User: The target is a TonB family protein from Sphingomonas.

Target sequence: MPVALLALLSLPVPPPPSEGQRTDVVAFKATDVSCADGPVAAGAILTPFSAISTRYAAAGGMTAPTHRLTFVIDAQGHARTIRREPAPSAGWFVDTSDLAPALAASQFPVGAPRTGCSVRFTVSTEPLEAAAMPVLYELASRPETIGYPAALFERVRPMGSNCPRQPGQYRRLNMPPFETLPRSPGGPAWVFLAFDVDTAGKPGNVRVLGTSGNAALDRAGREALLANRYAPGGGYRGCTYHFFLNGGADHPAPDLGPDSPADTGDQPGCVIDPRSIRSLLDGSAYPRPAWRRRIEGVAVIAYDTAPWGAVGNPKILTSEPDDSFGNTARNILSNAQTTPSDTGRRGCVQRVRFKLPADGVVR

Starting binder: MITVYGPDTKLMKKMLKFILKNQDKLSPKQIREMLKYIVKEFPDITKGVDVPDDEDVDVLFILKLLFNIPH

Here is the predicted structure of the unmutated complex.
Amino acid sequence: MPVALLALLSLPVPPPPSEGQRTDVVAFKATDVSCADGPVAAGAILTPFSAISTRYAAAGGMTAPTHRLTFVIDAQGHARTIRREPAPSAGWFVDTSDLAPALAASQFPVGAPRTGCSVRFTVSTEPLEAAAMPVLYELASRPETIGYPAALFERVRPMGSNCPRQPGQYRRLNMPPFETLPRSPGGPAWVFLAFDVDTAGKPGNVRVLGTSGNAALDRAGREALLANRYAPGGGYRGCTYHFFLNGGADHPAPDLGPDSPADTGDQPGCVIDPRSIRSLLDGSAYPRPAWRRRIEGVAVIAYDTAPWGAVGNPKILTSEPDDSFGNTARNILSNAQTTPSDTGRRGCVQRVRFKLPADGVVR
Amino acid sequence: MITVYGPDTKLMKKMLKFILKNQDKLSPKQIREMLKYIVKEFPDITKGVDVPDDEDVDVLFILKLLFNIPH
Repeated sequence: MPVALLALLSLPVPPPPSEGQRTDVVAFKATDVSCADGPVAAGAILTPFSAISTRYAAAGGMTAPTHRLTFVIDAQGHARTIRREPAPSAGWFVDTSDLAPALAASQFPVGAPRTGCSVRFTVSTEPLEAAAMPVLYELASRPETIGYPAALFERVRPMGSNCPRQPGQYRRLNMPPFETLPRSPGGPAWVFLAFDVDTAGKPGNVRVLGTSGNAALDRAGREALLANRYAPGGGYRGCTYHFFLNGGADHPAPDLGPDSPADTGDQPGCVIDPRSIRSLLDGSAYPRPAWRRRIEGVAVIAYDTAPWGAVGNPKILTSEPDDSFGNTARNILSNAQTTPSDTGRRGCVQRVRFKLPADGVVR
Repeated sequence: MITVYGPDTKLMKKMLKFILKNQDKLSPKQIREMLKYIVKEFPDITKGVDVPDDEDVDVLFILKLLFNIPH
């Protein structure tokens, strides 16, 4: 997220002259889980990833908001129709994009569908300087840490480390065989390792500082790290390394209900020119938190077309299992062109499916 | 119906595995050119990764970054 994210970060309100910016580690906990027919064990809900929050002291005195999600549980025990209640603006900059995916990936007891379900995610915060090490190892083990504060990486650095902060000087690189590793049923897996390097450039004393608990990943990570070779030199203590593996069981998109509007995207006046959206259908469009948890989705978008082919008034009719899929589909259609027609057309309907790639697909 | 496919990293990872397997037989210049090709071929997966011409930049570190992109 290079330029667009940096532009967004350049917009935050500057701190007041007498107060500075604070960075907290934020953890989420599911509470108050119930359906119309009774309570639900909160332990069925997968833990969302922790987040980093930046706030200004001038916004102090505000408590971190709680986040309420509503949903239904289908016959297979999957949450769907996940909706987020609007939260008041609190001046907090917290990444909550994993809340709904964690719920969608959760497994509830199989049985009769349950309706009127909700969960509240309560927020706990600690200053980055005081946060518990297991949470910091989780944060540091993510694949996308651009924009994370340098203080995080200093906290996870082993005490007394003389390892260079700029990684490199490999003489031989090894990596885990990720494609053969079992996925963790509770979600993505990670491991954060420490190691030393002798004067010949040989790694040793490999130890797990933090783990999500996938023993196969932990073992493969240790083996790959031990097989690395580094430039000879004075030796290093307390180097670190991490691995991350997408995980969870496959979560296919929910079926559309019998009342779902038919796809009219192949009808005259509604046909989307595939070239107009080609760059938006690449894997970059897929919601990343859903991808990491192997969640598939479906959206149904209503739209109108102009005689010259512009798409107008796109509306989300359906977004499953959460809103991220409908939001993505609406954005794709907002940039689309249709085949020109004499009058345009009102009331076009496009179904948009979100699929994970099949095994064995080769370009 | 329109289909949006999630990131398909399989072909990219296969190409990265070839470099990894053959790293002792390839020069740093050869590896750099292969990594440039991969970044160009898979821009939606590798966005934000640059492969500079600067010979001081460790090509195996870049290979590690690309290989760590999750499946």

All structures and binding outcomes here are computed predictions, not measurements.

What do the binder changes D8M and D58T do in the first trial?

Reply: They are expected to reduce affinity sharply. Both sit in loops. Met8 keeps Asp8's contact with target Pro357 and adds Val361 and Arg363, but Thr58 loses Asp58's hydrogen bond to the target's Tyr170 backbone, and the pose shifts. Losing that anchor may outweigh the added contact.

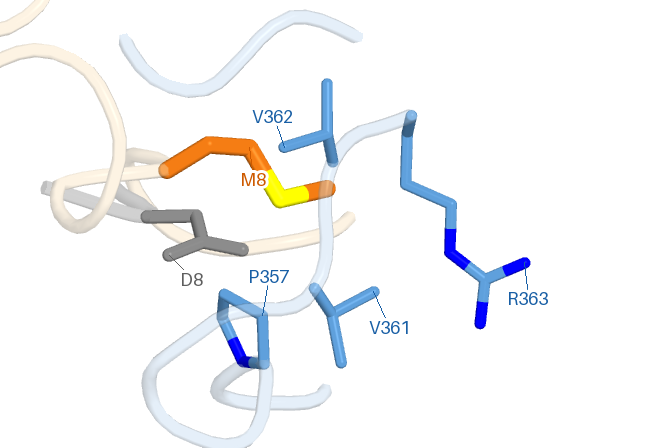
D8M is shown with the old side chain gray, the new one orange, and target Pro357, Val361, Val362 and Arg363 blue. Only one of the repeated predictions is pictured each time, with dashes for its possible hydrogen bonds; the text follows the consensus of the predictions, so the two can differ.

User: What about M1D with D8E?

Reply: Predicted affinity is higher, and this becomes the baseline. At the binder's N-terminus, Met1 rests against target Arg351 and Arg353, whereas Asp1 forms a salt bridge with Arg353. An acid plausibly suits this basic patch, despite target Asp263 nearby. Glu8 still touches target Pro357, and binder Lys13 gains a salt bridge to target Glu179. Neither change can be credited alone.

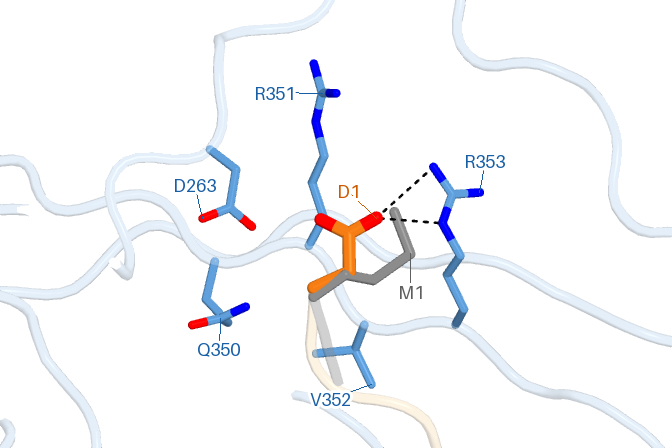
M1D is shown beside target Asp263, Arg351 and Arg353.

User: How do F61Y and H71Y fare?

Reply: The design ranks worse than the baseline. In the binder's third helix, Phe61 touches target Pro167 and Tyr170, while Tyr61 keeps only Tyr170. At the C-terminus, Tyr71 lies against target Phe178 much as histidine does. The added hydroxyl at 61 may fit poorly on a largely nonpolar surface.

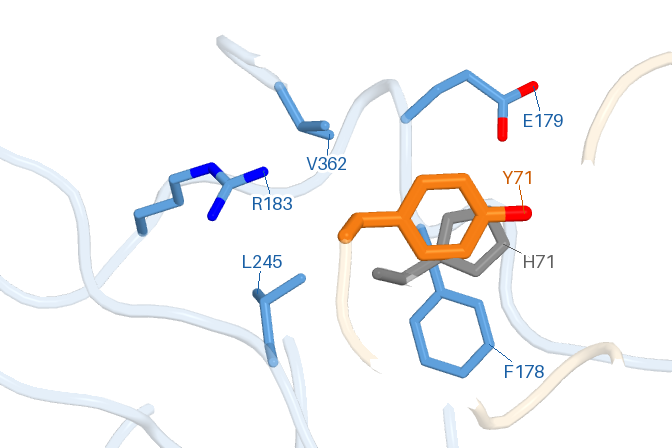
H71Y is shown with target Phe178, Glu179 and Arg183.

User: And D44Q with D58Y?

Reply: Predicted affinity is much lower. Binder Asp58 hydrogen-bonds to the target backbone at Gln169 and Tyr170, but Tyr58 finds no stable contact. In another binder loop, Gln44 bonds to the backbone of target Asp282 in place of Gly283, and the pose moves. Threonine also loses the grip at 58, suggesting that a small carboxylate suits the backbone there.

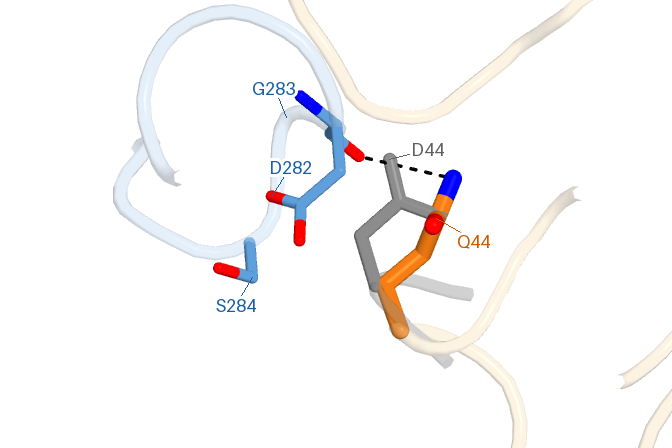
D44Q is shown near target Asp282, Gly283 and Ser284.

User: What happens with D1V and F67T?

Reply: This pair is expected to hurt. Val1 still touches target Arg353 but cannot make aspartate's salt bridge. In the third helix, binder Phe67 contacts target Met175 and Phe178, and the smaller Thr67 reaches only Met175. Either the lost charge pairing or the lost aromatic contact could be responsible.

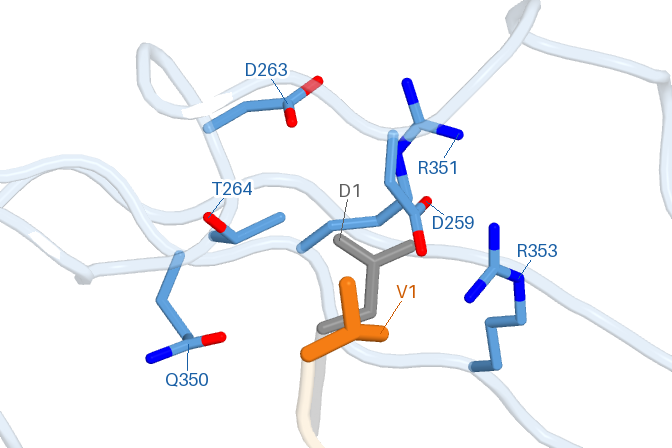
D1V is shown among target Asp259, Thr264, Arg351 and Arg353.

User: Where do V4T and Q23I leave the design?

Reply: It ranks far worse. In the binder's first strand, Thr4 retains valine's backbone bonds to target Arg353 and Lys355 and its contact with Phe354. In the first helix, Ile23 loses glutamine's hydrogen bond to the target's Leu173 backbone, and the binder repositions. That loss may matter, as may placing a hydroxyl in the nonpolar surroundings of position 4.

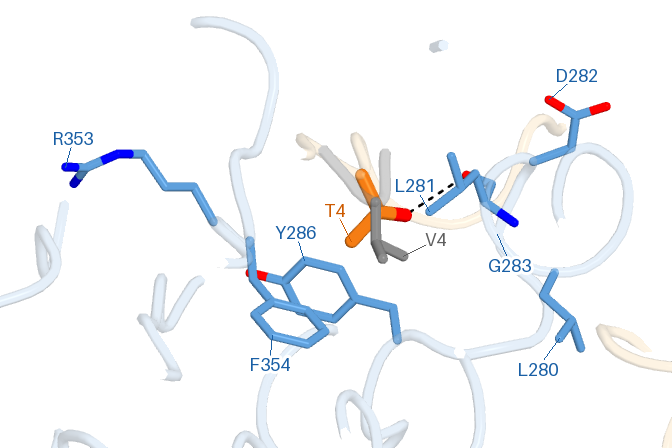
V4T is shown with target Leu281, Arg353 and Phe354.

User: What is predicted for I69R and H71D?

Reply: They are expected to reduce affinity. Near the binder's C-terminus, Arg69 gains a salt bridge to target Glu144, and Asp71 one to target Arg183. However, Ile69's backbone bond to target Arg292 disappears, along with His71's contact with target Phe178 and backbone pairing with Asn246. The new charge pairs apparently fail to compensate, perhaps because water competes for them.

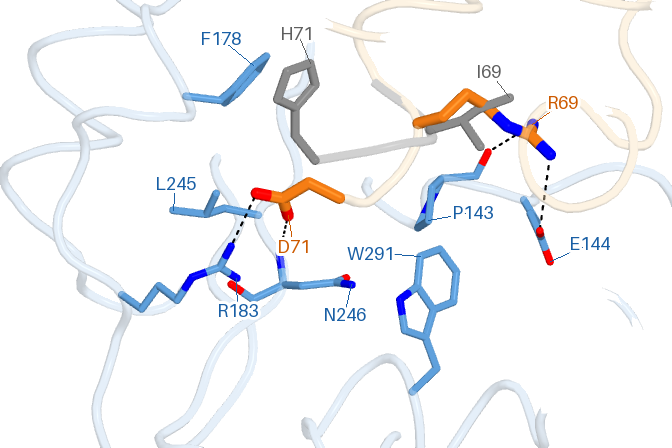
I69R and H71D are shown with target Glu144, Phe178, Arg183 and Asn246.

User: How about D44F and F61M?

Reply: Predicted affinity is about the same, so the baseline stays. Phe44 gives up aspartate's hydrogen bond to target Gly283 but remains against Gly283 and Ser284, with its backbone still bonded to Arg288. Met61 keeps target Tyr170 and loses Pro167. New contacts from binder Asn68 to target Phe178 and Phe244 may offset these losses.

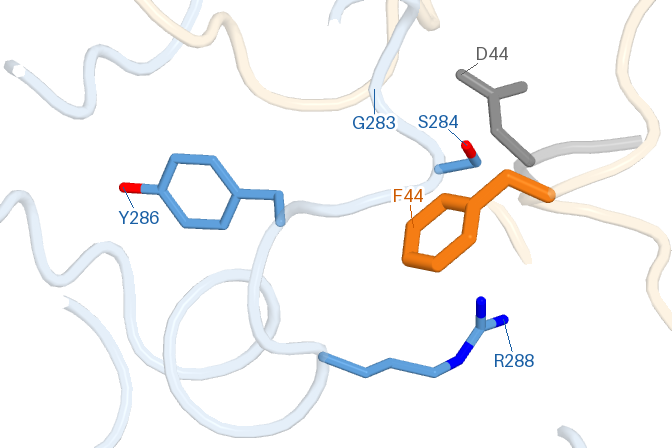
D44F is shown beside target Gly283, Ser284 and Arg288.

User: What do L63N and I69V do?

Reply: These third-helix changes are expected to hurt badly. Leu63 rests on target Leu173, whereas Asn63, in a shifted pose, meets target Met175 and hydrogen-bonds to Tyr241. Val69 loses the backbone bond to target Arg292 and has no lasting partner. A polar side chain at 63 may be unable to hold the helix on its hydrophobic patch.

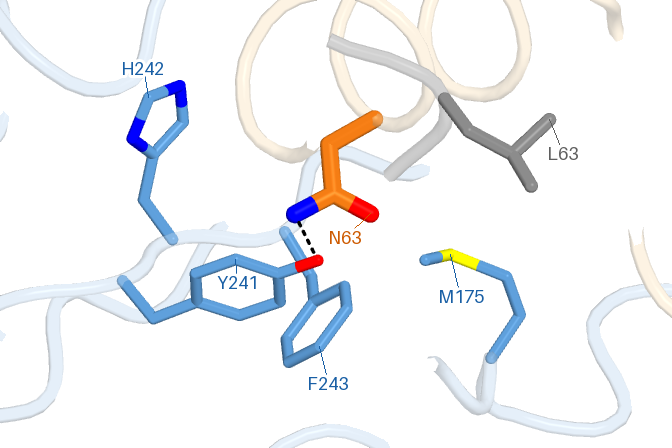
L63N is shown near target Met175 and Tyr241, with the old binder laid onto the new pose.

User: And the trial with I2P and V4F?

Reply: It ranks much worse. Binder Ile2 nestles against target Ile277, Leu281 and Val352 and pairs its backbone with Arg351 and Arg353. Pro2 loses those hydrophobic contacts and the Arg351 pairing, consistent with proline having no backbone NH. Phe4 reaches more of the target than valine, including Ile277, Leu281 and Ile332, but that seemingly cannot make up for a disrupted strand.

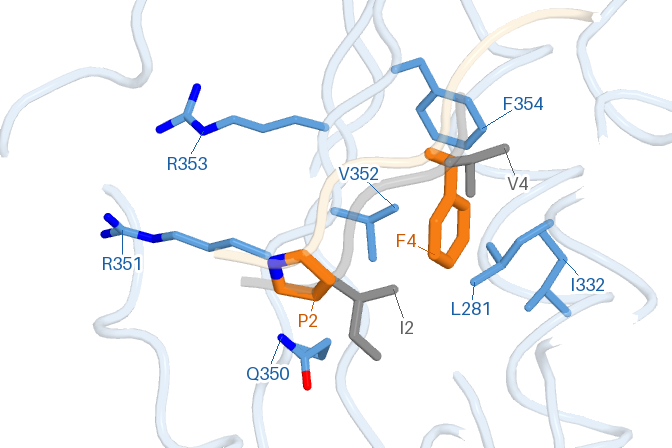
I2P and V4F are shown with target Leu281, Ile332, Arg351, Val352 and Phe354.

User: What follows from K17I and N68D?

Reply: Predicted affinity is lower. In the first helix, Ile17 loses lysine's salt bridge to target Glu179. In the third, Asn68 hydrogen-bonds to target His242, while Asp68 only grazes His242 and Pro143. Aspartate lacks asparagine's hydrogen-bond donor, so each change may remove a useful polar link.

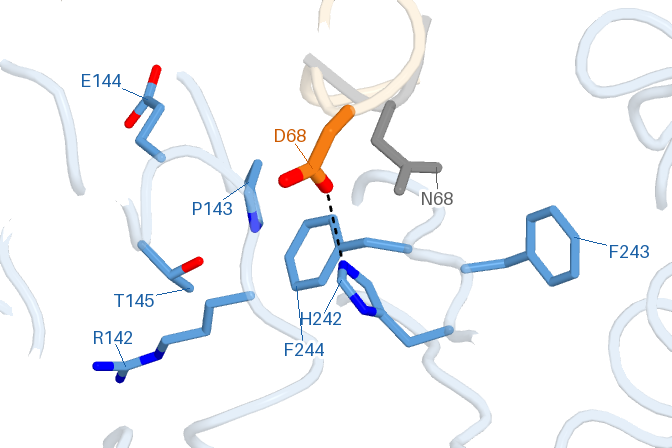
N68D is shown near target Pro143, Glu144, His242 and Phe244.

User: How does T3V with F67R compare?

Reply: It is expected to reduce affinity greatly. Val3 touches target Lys355 just as threonine does. Arg67 keeps target Met175 and hydrogen-bonds to Tyr241, but gives up Phe178. Threonine at 67 loses that same contact, which suggests that the binder's aromatic ring matters here, though neither trial isolates it.

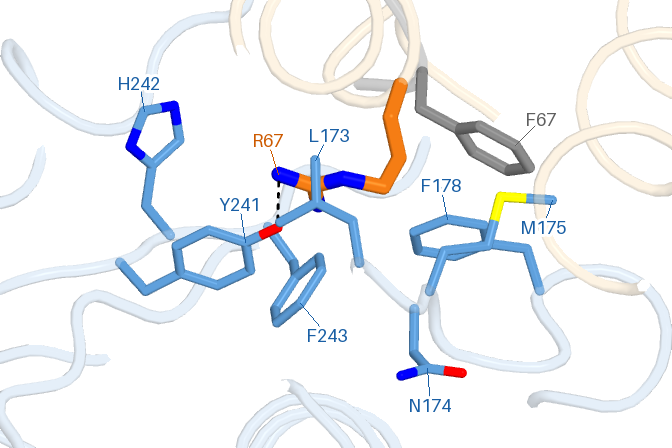
F67R is shown with target Met175, Phe178 and Tyr241.

User: What about P7M and D54M?

Reply: Predicted affinity is far lower. In the loop after the binder's first strand, Met7 keeps proline's contacts with target Gly283 and Trp291 and adds Arg288. Loop position 54 has no consistent partner before or after. These contacts do not explain so large a drop, though proline's rigidity may matter.

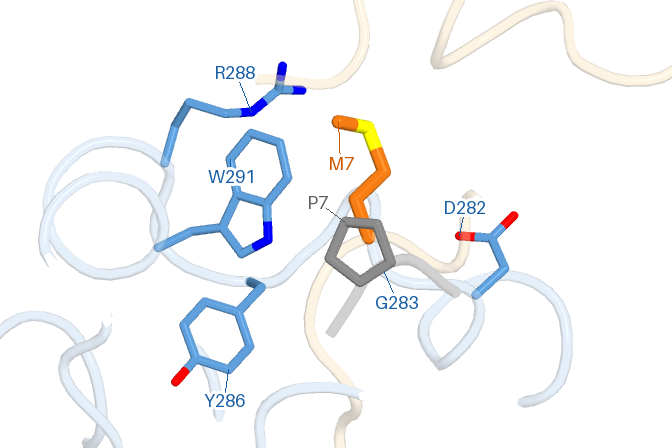
P7M is shown beside target Gly283, Arg288 and Trp291.

User: And P7Y with L63Y?

Reply: The design ranks far worse. In the baseline, Pro7 lies against target Gly283 and Trp291, and Leu63 against target Leu173. With the tyrosines, the binder cannot be placed reliably, so its new contacts are unknown. The bulky rings might crowd either site, but that is conjecture.

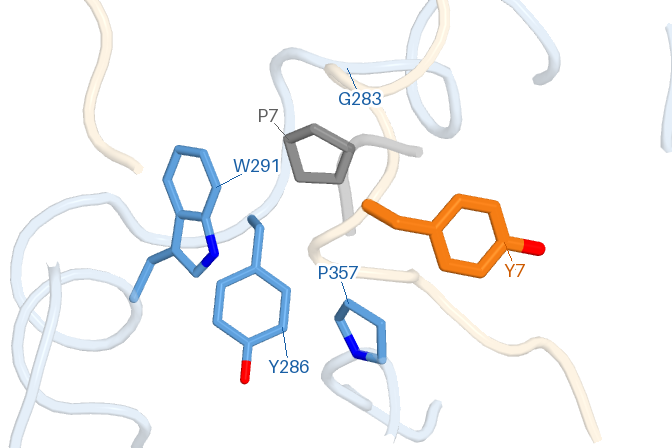
P7Y is shown with target Gly283, Tyr286, Trp291 and Pro357.

User: What comes of K64G and L65I?

Reply: They are expected to enhance affinity, and both join the baseline. In the third helix, Lys64 lies against target Leu173, Met175 and Tyr241, which Gly64 only brushes. Ile65 skims target Tyr241, where leucine makes no stable contact. Binder Asn68 gains a bond to the target's Phe244 backbone. Removing a long, charged side chain from a hydrophobic surface may let the helix settle, but the contacts give no clear explanation.

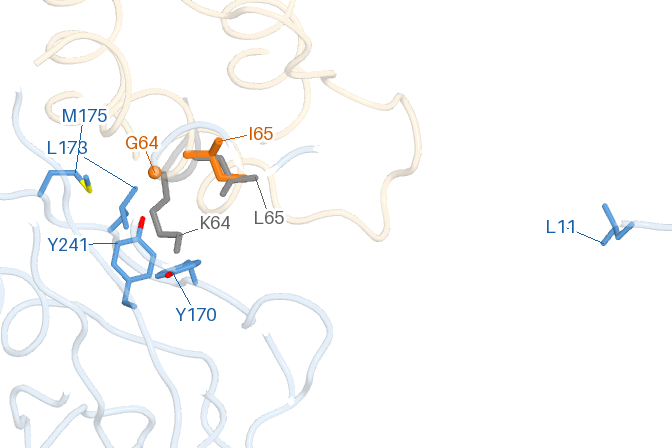
K64G and L65I are shown near target Leu173, Met175 and Tyr241.

User: How do K10L and Q23R fare?

Reply: These first-helix changes are expected to hurt relative to the new baseline. Leu10 has only slight contact with target Gly360, which lysine rests against. Arg23 bonds to the backbone of target Arg171 instead of Leu173, and binder Asp24 loses its salt bridge to target Arg172. As with isoleucine at 23, losing glutamine's particular hydrogen bond may contribute.

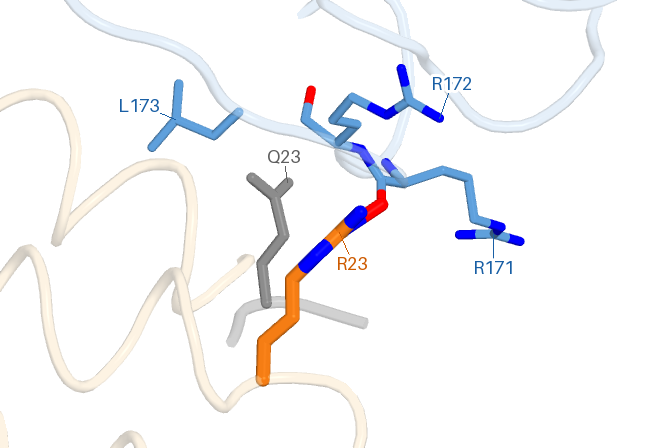
Q23R is shown with target Arg171, Arg172 and Leu173.

User: Which design is best overall, and what does this target want from a binder?

Reply: The best carries M1D, D8E, K64G and L65I. It ranks better than the start, and its interface is predicted with confidence.

Final binder: DITVYGPETKLMKKMLKFILKNQDKLSPKQIREMLKYIVKEFPDITKGVDVPDDEDVDVLFILGILFNIPH

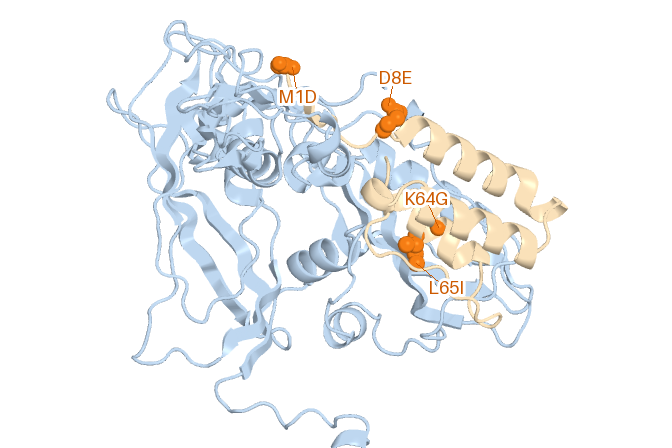
The whole final complex is shown with the target pale blue, the binder pale orange, and side chains that differ from the start as orange spheres.

Because the changes come in pairs, preferences at single positions are inferences. The predictions favor an intact binder strand paired with target Arg353 and Lys355, with nonpolar Ile2 and Val4 against target Leu281, Val352 and Phe354. They also favor keeping binder Pro7 beside target Trp291.

On the helices, they favor hydrophobic Leu63 and aromatic Phe67 over the target's Leu173, Met175 and Phe178, with glycine accepted at 64. Binder Gln23, Asp58 and Asn68 supply amide or carboxylate groups that hydrogen-bond to the target backbone. Position 44 appears more tolerant. An acid at position 1 is compatible with higher predicted affinity, although its salt bridge is absent from the final model, as is that of binder Lys13.

The predictions argue against proline within the strand, polar replacements at 4, 63 or 67, and replacing Pro7, Gln23 or Asp58. They generally favor preserving backbone bonds and hydrophobic fit over trading them for extra bulk or new salt bridges.